The surface covered by the binder lay mainly on a pair of β-strands and the turn joining them, and extended onto an adjacent helix. It offered exposed hydrophobic side chains, accessible backbone groups and several basic residues. The target was a transcription regulator PadR N-terminal domain-containing protein from Bacillota, and the starting design was a helical minibinder of 91 residues.

Target sequence: MKVDKSLIKGNTKLLVLSIIESGNKYGYEIIKELEAKSYGTFVLKEGTLYPILHGLEKDELIKSAVYMMESNKSRKYYKITKKGRVSLYNMKKEWFEFSTKVNLIVGKESTISL

Starting binder sequence: MLEFFKNLEKDEEFKEKLKEVKGEVKDVKEVMDKIGQKIKNGELLEIDEMTKDEVILMLALLEVQKEQYPDDKEEIEDQIESLEERYEELQ

In silico complex, binder last:
């Protein structure tokens, strides 16, 4: 079953920030966790993810740090800020209000099955 | 990890990249020792706490890594972008 990509695109900031709230993440981990938690529905490519992360960082909702690995390779971790937690709370609240109102009009999946 | 930084001082590609990045570091060994100690202690390099000299050194290292790890190019370029923004903040 497909979900329209425009619905995913309109909510990627909320989804990405929600994943980072649970702990410091690399970009690769964010992609994998999003796909796993959505049972394969939400698949982000790196070319889509990194502009989102840059925007979140510019808005000071996340900050980044560099971890140096023994293989002379570095990775950038992202962590949520206090401002980010407040913004995420408001984004979740707005989403739940929105989805509730939409369901009042269109109905729930369970009513369709019955 | 200290061993990595000792070899980096001798790396001709790193030296060339260091000359190409935005500024010059007055005492490369001193800055490398400071970063190396943080790495040895398991500390993250918080970008908003990095000094100008630390940013310059990391930019040079990332340019070398970009060539060594082409599959990680986008992630490495995102790191470079963040450090370039930090560099501009320190002007």
């Amino acid at each position: 079953m497909k979900v329209d990509k425009s619905l995913i695109k309109g909510n990627t900031k909320l989804l990405v920030l929600s994943i980072i709230e649970s702990g410091n993440k690399y970009g690769y981990e964010i992609i994998k966790e999003l796909e796993a938690k959505s049972y394969g529905t939400f698949v982000l490519k790196e070319g889509t993810l990194y502009p989102i992360l840059h925007g979140l960082e510019k808005d000071e909702l996340i900050k980044s740090a560099v971890y140096m690995m023994e293989s002379n390779k570095s990775r950038k971790y992202y962590k949520i800020t206090k401002k980010g937690r407040v913004s995420l709370y408001n984004m979740k609240k707005e989403w739940f209000e929105f989805s509730t109102k939409v369901n009042l009009i269109v109905g729930k999946e369970s009513t369709i099955s019955l | 990890m200290l061993e990595f930084f000792k070899n980096l001082e001798k790396d001709e590609e790193f030296k060339e990249k260091l000359k190409e990045v935005k500024g010059e570091v007055k005492d490369v060994k001193e800055v490398m020792d400071k970063i190396g100690q943080k790495i040895k202690n398991g500390e993250l390099l918080e970008i908003d706490e990095m000094t100008k000299d630390e940013v310059i050194l990391m930019l040079a290292l990332l340019e070398v890594q970009k060539e060594q790890y082409p599959d990680d190019k986008e992630e490495i370029e995102d790191q470079i972008e963040s450090l370039e923004e930090r560099y501009e903040e320190l002007q």

All structures and binding outcomes were computed rather than measured, reflecting how a predictive model judged each variant's interface. Each variant was made from, and compared with, the best design so far, termed the incumbent.

## Variant 1: S82Q

S82Q was predicted to impair binding. In binder helix 5, S82 had formed a hydrogen bond with target K76. The longer glutamine may have been unable to keep that geometry, but the variant could not be placed reliably on the target. The starting design remained the incumbent.

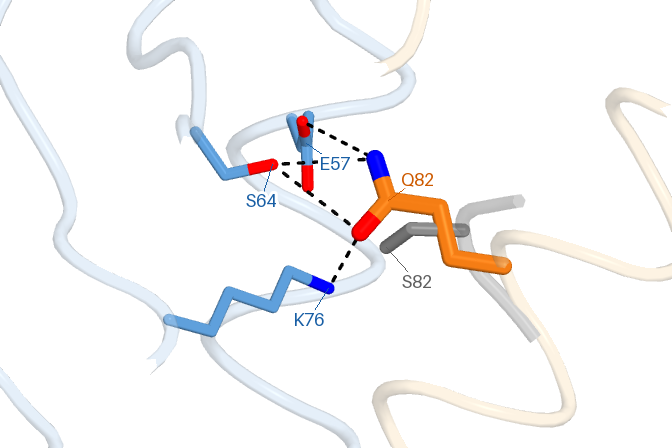
S82Q near target E57, S64 and K76, with the old side chain gray, the new one orange and target residues blue. Dashes in these pictures mark polar contacts in a single prediction; the text follows the consensus of the predictions, so the two can differ.

## Variant 2: F4Y/L45P

F4Y/L45P was computed to be unfavorable and was dropped. F4 in binder helix 1 had rested against target N72, while binder loop residue L45 shared a backbone hydrogen bond with target V66. Proline lacks an amide hydrogen and could have disrupted this pairing, although no dependable complex emerged and neither change was isolated.

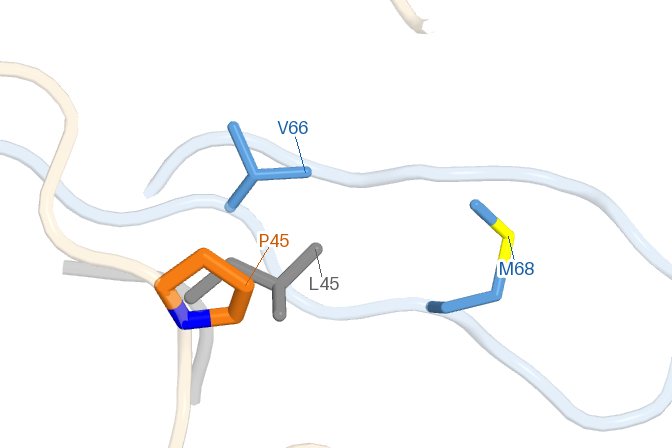
L45P beside target V66 and M68.

## Variant 3: Q65A/Q79W

Predicted binding was impaired by Q65A/Q79W, which was not retained. Both glutamines, in binder helices 4 and 5, had hydrogen-bonded to the backbone and side chain of target S74. Alanine removed one polar group and tryptophan may have crowded the strand, but the variant's binding mode was uncertain.

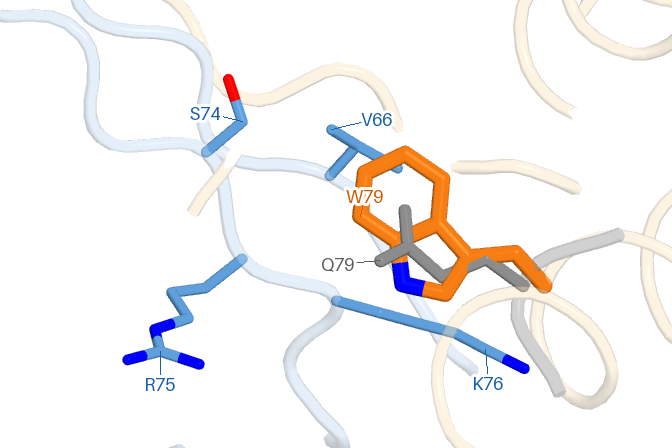
Q79W with target V66, S74, R75 and K76.

## Variant 4: L2I/E46D

L2I/E46D was computed to be favorable and became the incumbent. Binder position 2, in helix 1, made no persistent target contact with either side chain. In the binder loop, aspartate preserved the salt bridge from position 46 to target K79. A shorter acid may have been easier to immobilize, but the contacts did not explain the gain.

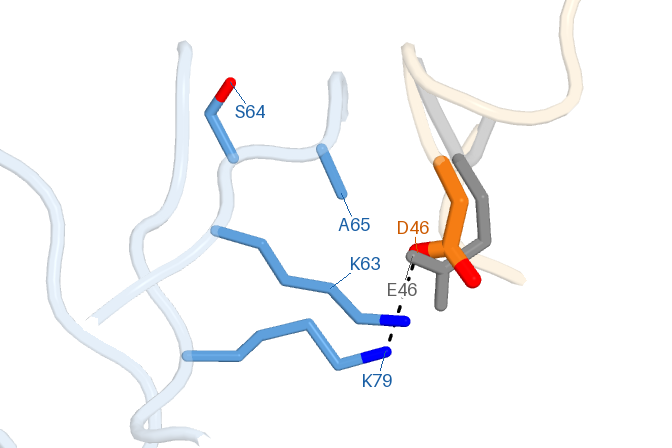
E46D alongside target K63, S64, A65 and K79.

## Variant 5: I39V/M58P

I39V/M58P was predicted to improve binding, and both changes were carried forward. V39 in binder helix 3 kept the contact with target M68 and added target E70, whereas P58 in helix 4 only grazed M68, against which methionine had rested.

Binder L44 and L45 gained contacts with target Y77 and M68, respectively, while binder Q65 lost its packing against target K73. The smaller side chains may have let the loop settle closer, although their contributions were not separated.

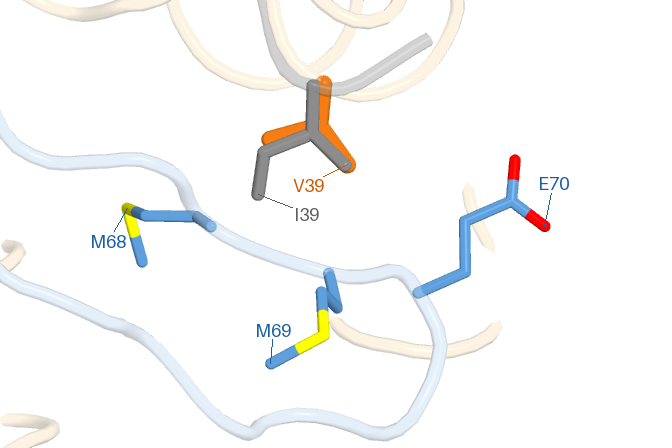
I39V near target M68, M69 and E70.

## Variant 6: L44M/L45P

L44M/L45P was computed to be strongly unfavorable and was discarded. Binder L44 had lain against target A65, Y67, Y77 and K79, next to the backbone bond between binder L45 and target V66. No reliable complex was obtained. This second setback involving L45P suggested that the loop needed a backbone able to pair with the target strand.

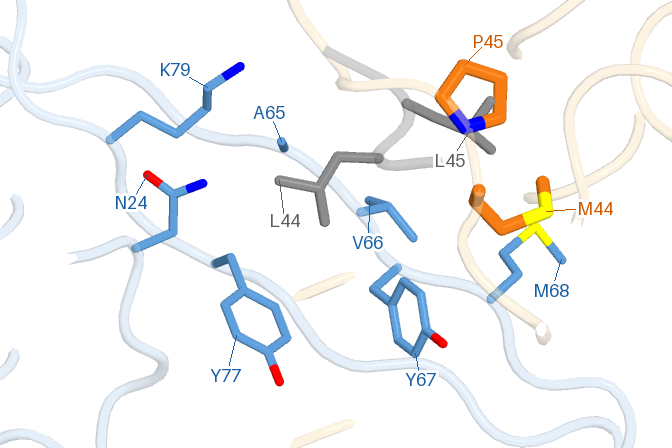
L44M/L45P laid onto the earlier design's pose, with target N24, A65, V66, Y67, M68, Y77 and K79.

## Variant 7: F4Q/E43R

F4Q/E43R greatly impaired predicted binding, leaving the incumbent in place. Binder F4 had covered target M68 and N72, while loop residue E43 only brushed target V66 and Y67. Losing an aromatic ring or bringing positive charge toward a basic surface could each have been costly, but the model found no convincing arrangement for the variant.

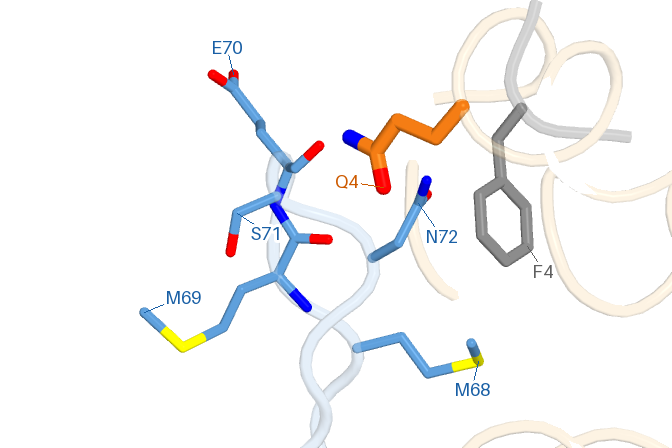
F4Q with target residues M68 through N72.

## Variant 8: D11N/Q79A

D11N/Q79A was predicted to improve binding and was adopted. Binder loop position 11 had no lasting target contact before or after. In helix 5, alanine gave up the glutamine's hydrogen bonds to target S74 and touched only target K76.

Elsewhere, binder D46 gained a salt bridge with target K63 and binder L44 reached target N24, although binder Q65 lost its bond to the backbone of target N72. A small residue at position 79 may have allowed a fit worth more than the lost hydrogen bonds, but it was not tested alone.

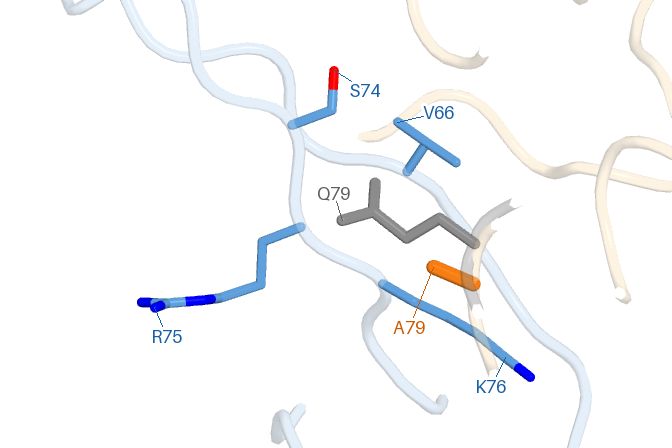
Q79A facing target V66, S74, R75 and K76.

## Variant 9: N7T/L61P

The pair N7T/L61P was computed to be unfavorable and was set aside. In binder helix 1, threonine lost a marginal contact with target N72. In helix 4, proline still met N72 but no longer reached target M68 as leucine had. Reduced hydrophobic coverage or strain in the helix might have contributed.

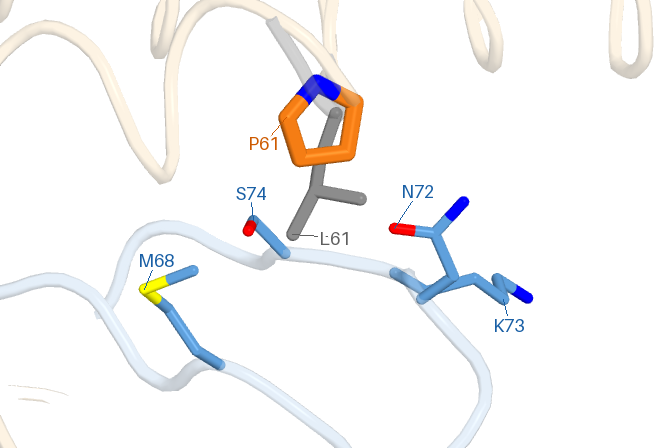
L61P beside target M68, N72, K73 and S74.

## Variant 10: L44M

L44M alone was predicted to improve binding and entered the incumbent. The loop methionine retained contacts with target N24, A65, Y67 and Y77 and lost that with K79. As it gained no new partner, its flexible, unbranched chain may simply have fitted the two tyrosines better. The result pointed to L45P as the likely liability in variant 6.

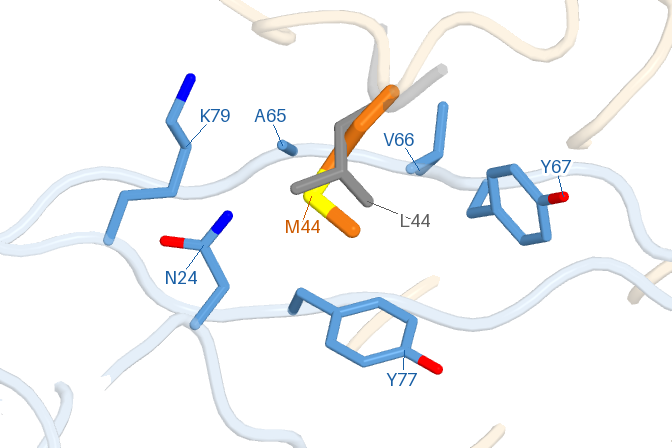
L44M among target N24, A65, V66, Y67, Y77 and K79.

## Variant 11: L8K/A79V

L8K/A79V was computed to be highly unfavorable and was not kept. In binder helix 1, lysine exchanged a faint contact with target N72 for one with E70. Valine added target V66 to the existing K76 contact, but binder M50 lost V66 and binder F4 lost N72. Branching at position 79 may have displaced neighbors, or lysine may have disturbed the binder's own packing.

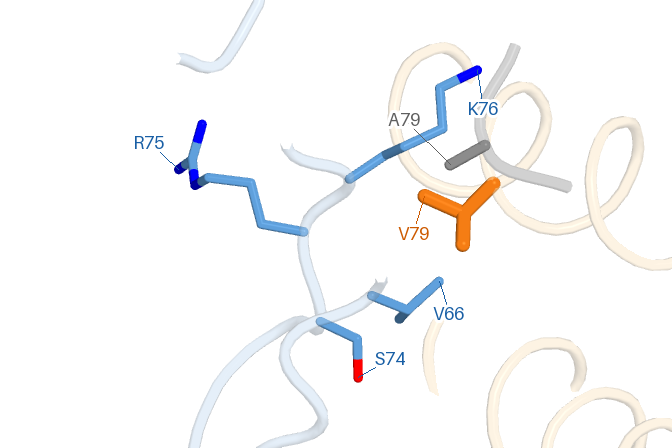
A79V with target V66, S74, R75 and K76.

## Variant 12: L8S/L83D

L8S/L83D was predicted to impair binding severely and was rejected. Binder L8 had scarcely reached target N72, whereas L83 in helix 5 had leaned on target V66. A carboxylate would be poorly suited to that nonpolar contact, and both changes could have weakened the fold. Without a trustworthy complex, these remained inferences.

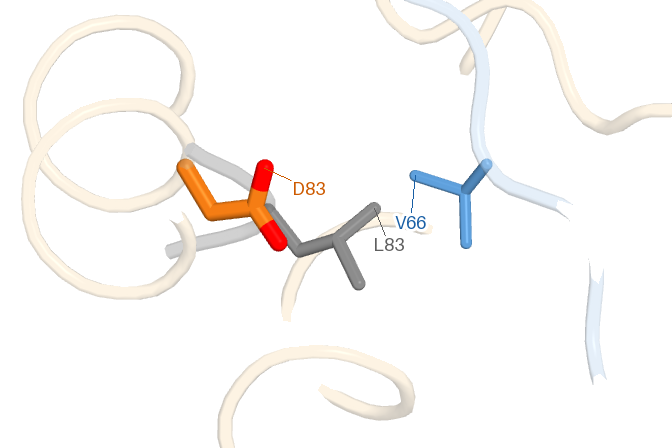
L83D next to target V66.

## Variant 13: M50V

The single change M50V was computed to be strongly unfavorable, so methionine stayed. From its binder loop, M50 had reached target V66, but valine made no stable target contact. The salt bridge from binder D46 to target K63 also disappeared, and new contacts around target M68 did not compensate. Side-chain length therefore appeared to matter here, beyond hydrophobicity alone.

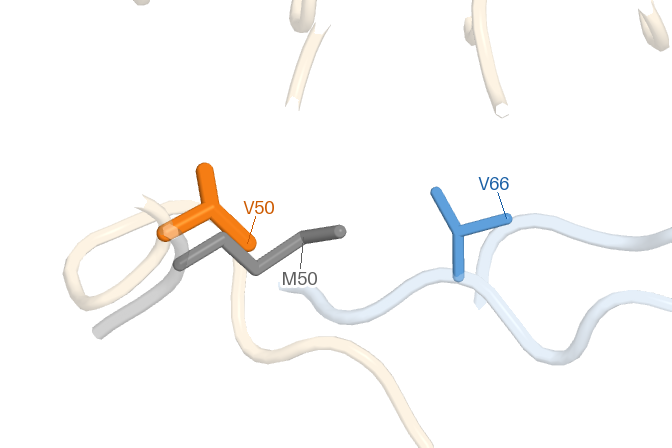
M50V near target V66.

## Variant 14: F4W/A79L

With F4W/A79L, predicted binding was greatly impaired, and the incumbent stood. Tryptophan kept the phenylalanine's contacts and added hydrogen bonds to target N72 and the M69 backbone. Leucine extended beyond target K76 to V66, S74 and R75. However, binder M44, M50 and L57 lost target N24, V66 and M68, respectively, suggesting that added bulk bought local contacts at the expense of the wider fit.

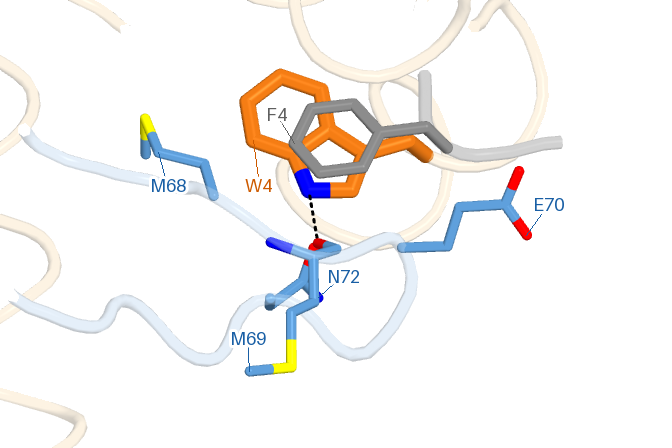
F4W against target M68, M69, E70 and N72.

## Variant 15: F4Y/I47P

F4Y/I47P was computed to be very unfavorable and was dropped. Binder F4 had contacted target M68, E70 and N72. Loop residue I47 had lain along target S64, A65 and V66, sharing a backbone hydrogen bond with S64. Proline plausibly broke this pairing, but the variant's placement was unresolved and a cost from the tyrosine hydroxyl could not be excluded.

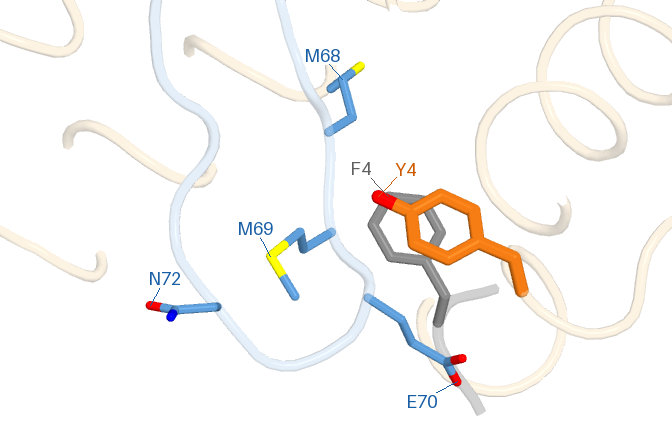
F4Y with target M68, M69, E70 and N72.

## Variant 16: G42M/P58H

G42M/P58H was predicted to impair binding sharply and was not adopted. Binder loop position 42 still only skimmed target Y67, and histidine, like proline, met target V66 and M68. Yet binder M50, L57 and L61 lost target V66, M68 and N72, respectively. Histidine may have propped helix 4 away, or replacing glycine may have strained the loop.

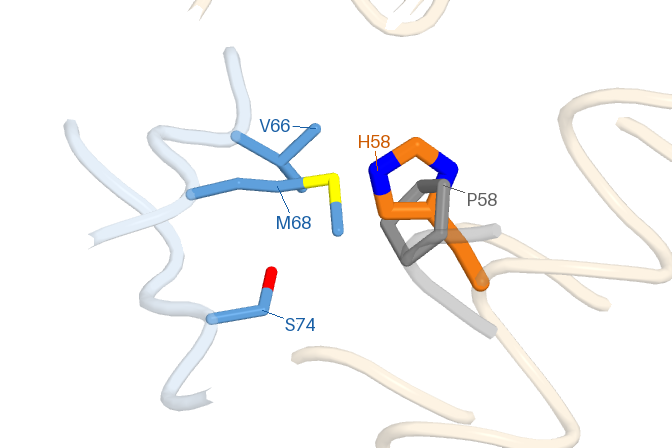
P58H beside target V66, M68 and S74.

## Variant 17: L8V

L8V was computed to be unfavorable, and leucine was retained. The shorter side chain lost a glancing contact with target N72. Binder F4 also lost N72 and binder M44 lost target N24, despite gains elsewhere. Since all three variants altered at position 8 fared worse, leucine may have acted indirectly by positioning helix 1.

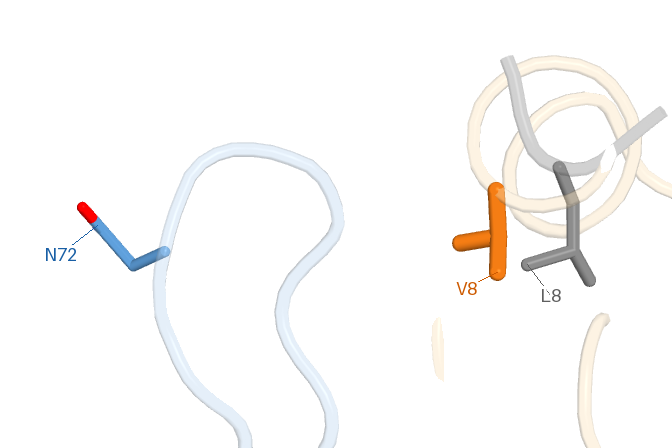
L8V near target N72.

## Variant 18: P58M/L83F

P58M/L83F severely impaired predicted binding and was discarded. The restored methionine touched target M68 but lacked proline's contact with V66, while phenylalanine kept leucine's contact with V66. Binder M44, M50 and L57 lost the same partners as in variant 14, again consistent with crowding, although either change could have been responsible.

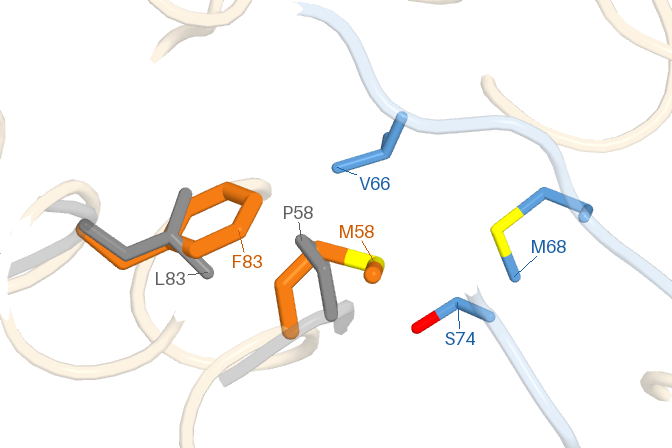
P58M/L83F with target V66, M68 and S74, the old binder laid onto the new pose.

## Variant 19: L45S/E75T

L45S/E75T was computed to be strongly unfavorable and was not carried forward. Serine preserved the loop's backbone bond to target V66. In binder helix 5, threonine replaced a salt bridge to target R75 with a hydrogen bond to target Y50, and binder M50 again lost V66. Weaker charge pairing was a plausible cause, though serine may also have loosened the loop.

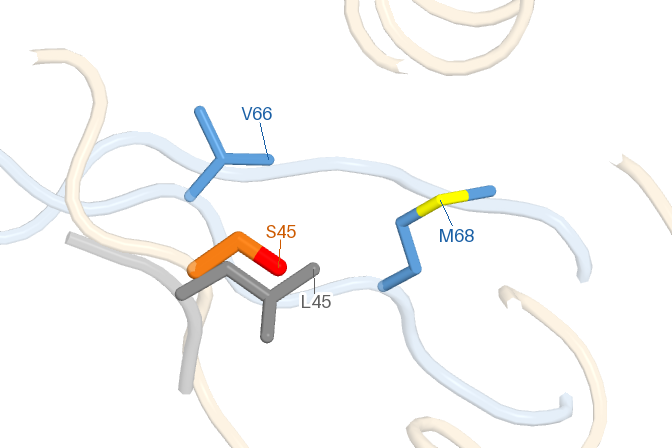
L45S alongside target V66 and M68.

## The final design and the target's preferences

The best design was variant 10, which carried L2I/D11N/I39V/L44M/E46D/M58P/Q79A. It was predicted to bind far better than the starting design, and its interface was modelled with confidence.

Final binder sequence: MIEFFKNLEKNEEFKEKLKEVKGEVKDVKEVMDKIGQKVKNGEMLDIDEMTKDEVILPLALLEVQKEQYPDDKEEIEDAIESLEERYEELQ

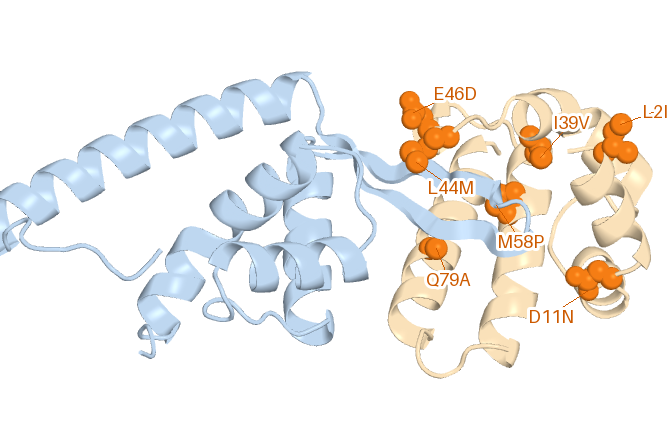
The final complex, with the target pale blue, the binder pale orange and side chains differing from the start as orange spheres.

The predictions favored a binder loop paired with the target strand, through backbone bonds from binder L45 and I47 to target V66 and S64. In that loop, they preferred flexible methionine at position 44, against target Y67 and Y77, and retained an acid at position 46, between target K63 and K79. Hydrophobic binder residues I47, M50, P58 and L83 surrounded target V66, with a long side chain favored at position 50, while binder F4, L57 and P58 covered target M68. On the polar side, binder Q65 bonded to the backbone of target S74, binder E75 paired with target R75, and binder D78 and S82 engaged target K76.

The predictions also favored compact residues at binder positions 58 and 79 and keeping phenylalanine at 4 and leucine at 8. They disfavored proline at 45, 47 or 61, polar replacements for hydrophobic contacts, and loss of the acid at 75. Only positions 8, 44, 50 and 82 were changed singly, so the other preferences were less certain. Overall, the modelled interface favored close, even coverage of target V66 and M68 over bulkier side chains that added contacts while their neighbors lost them.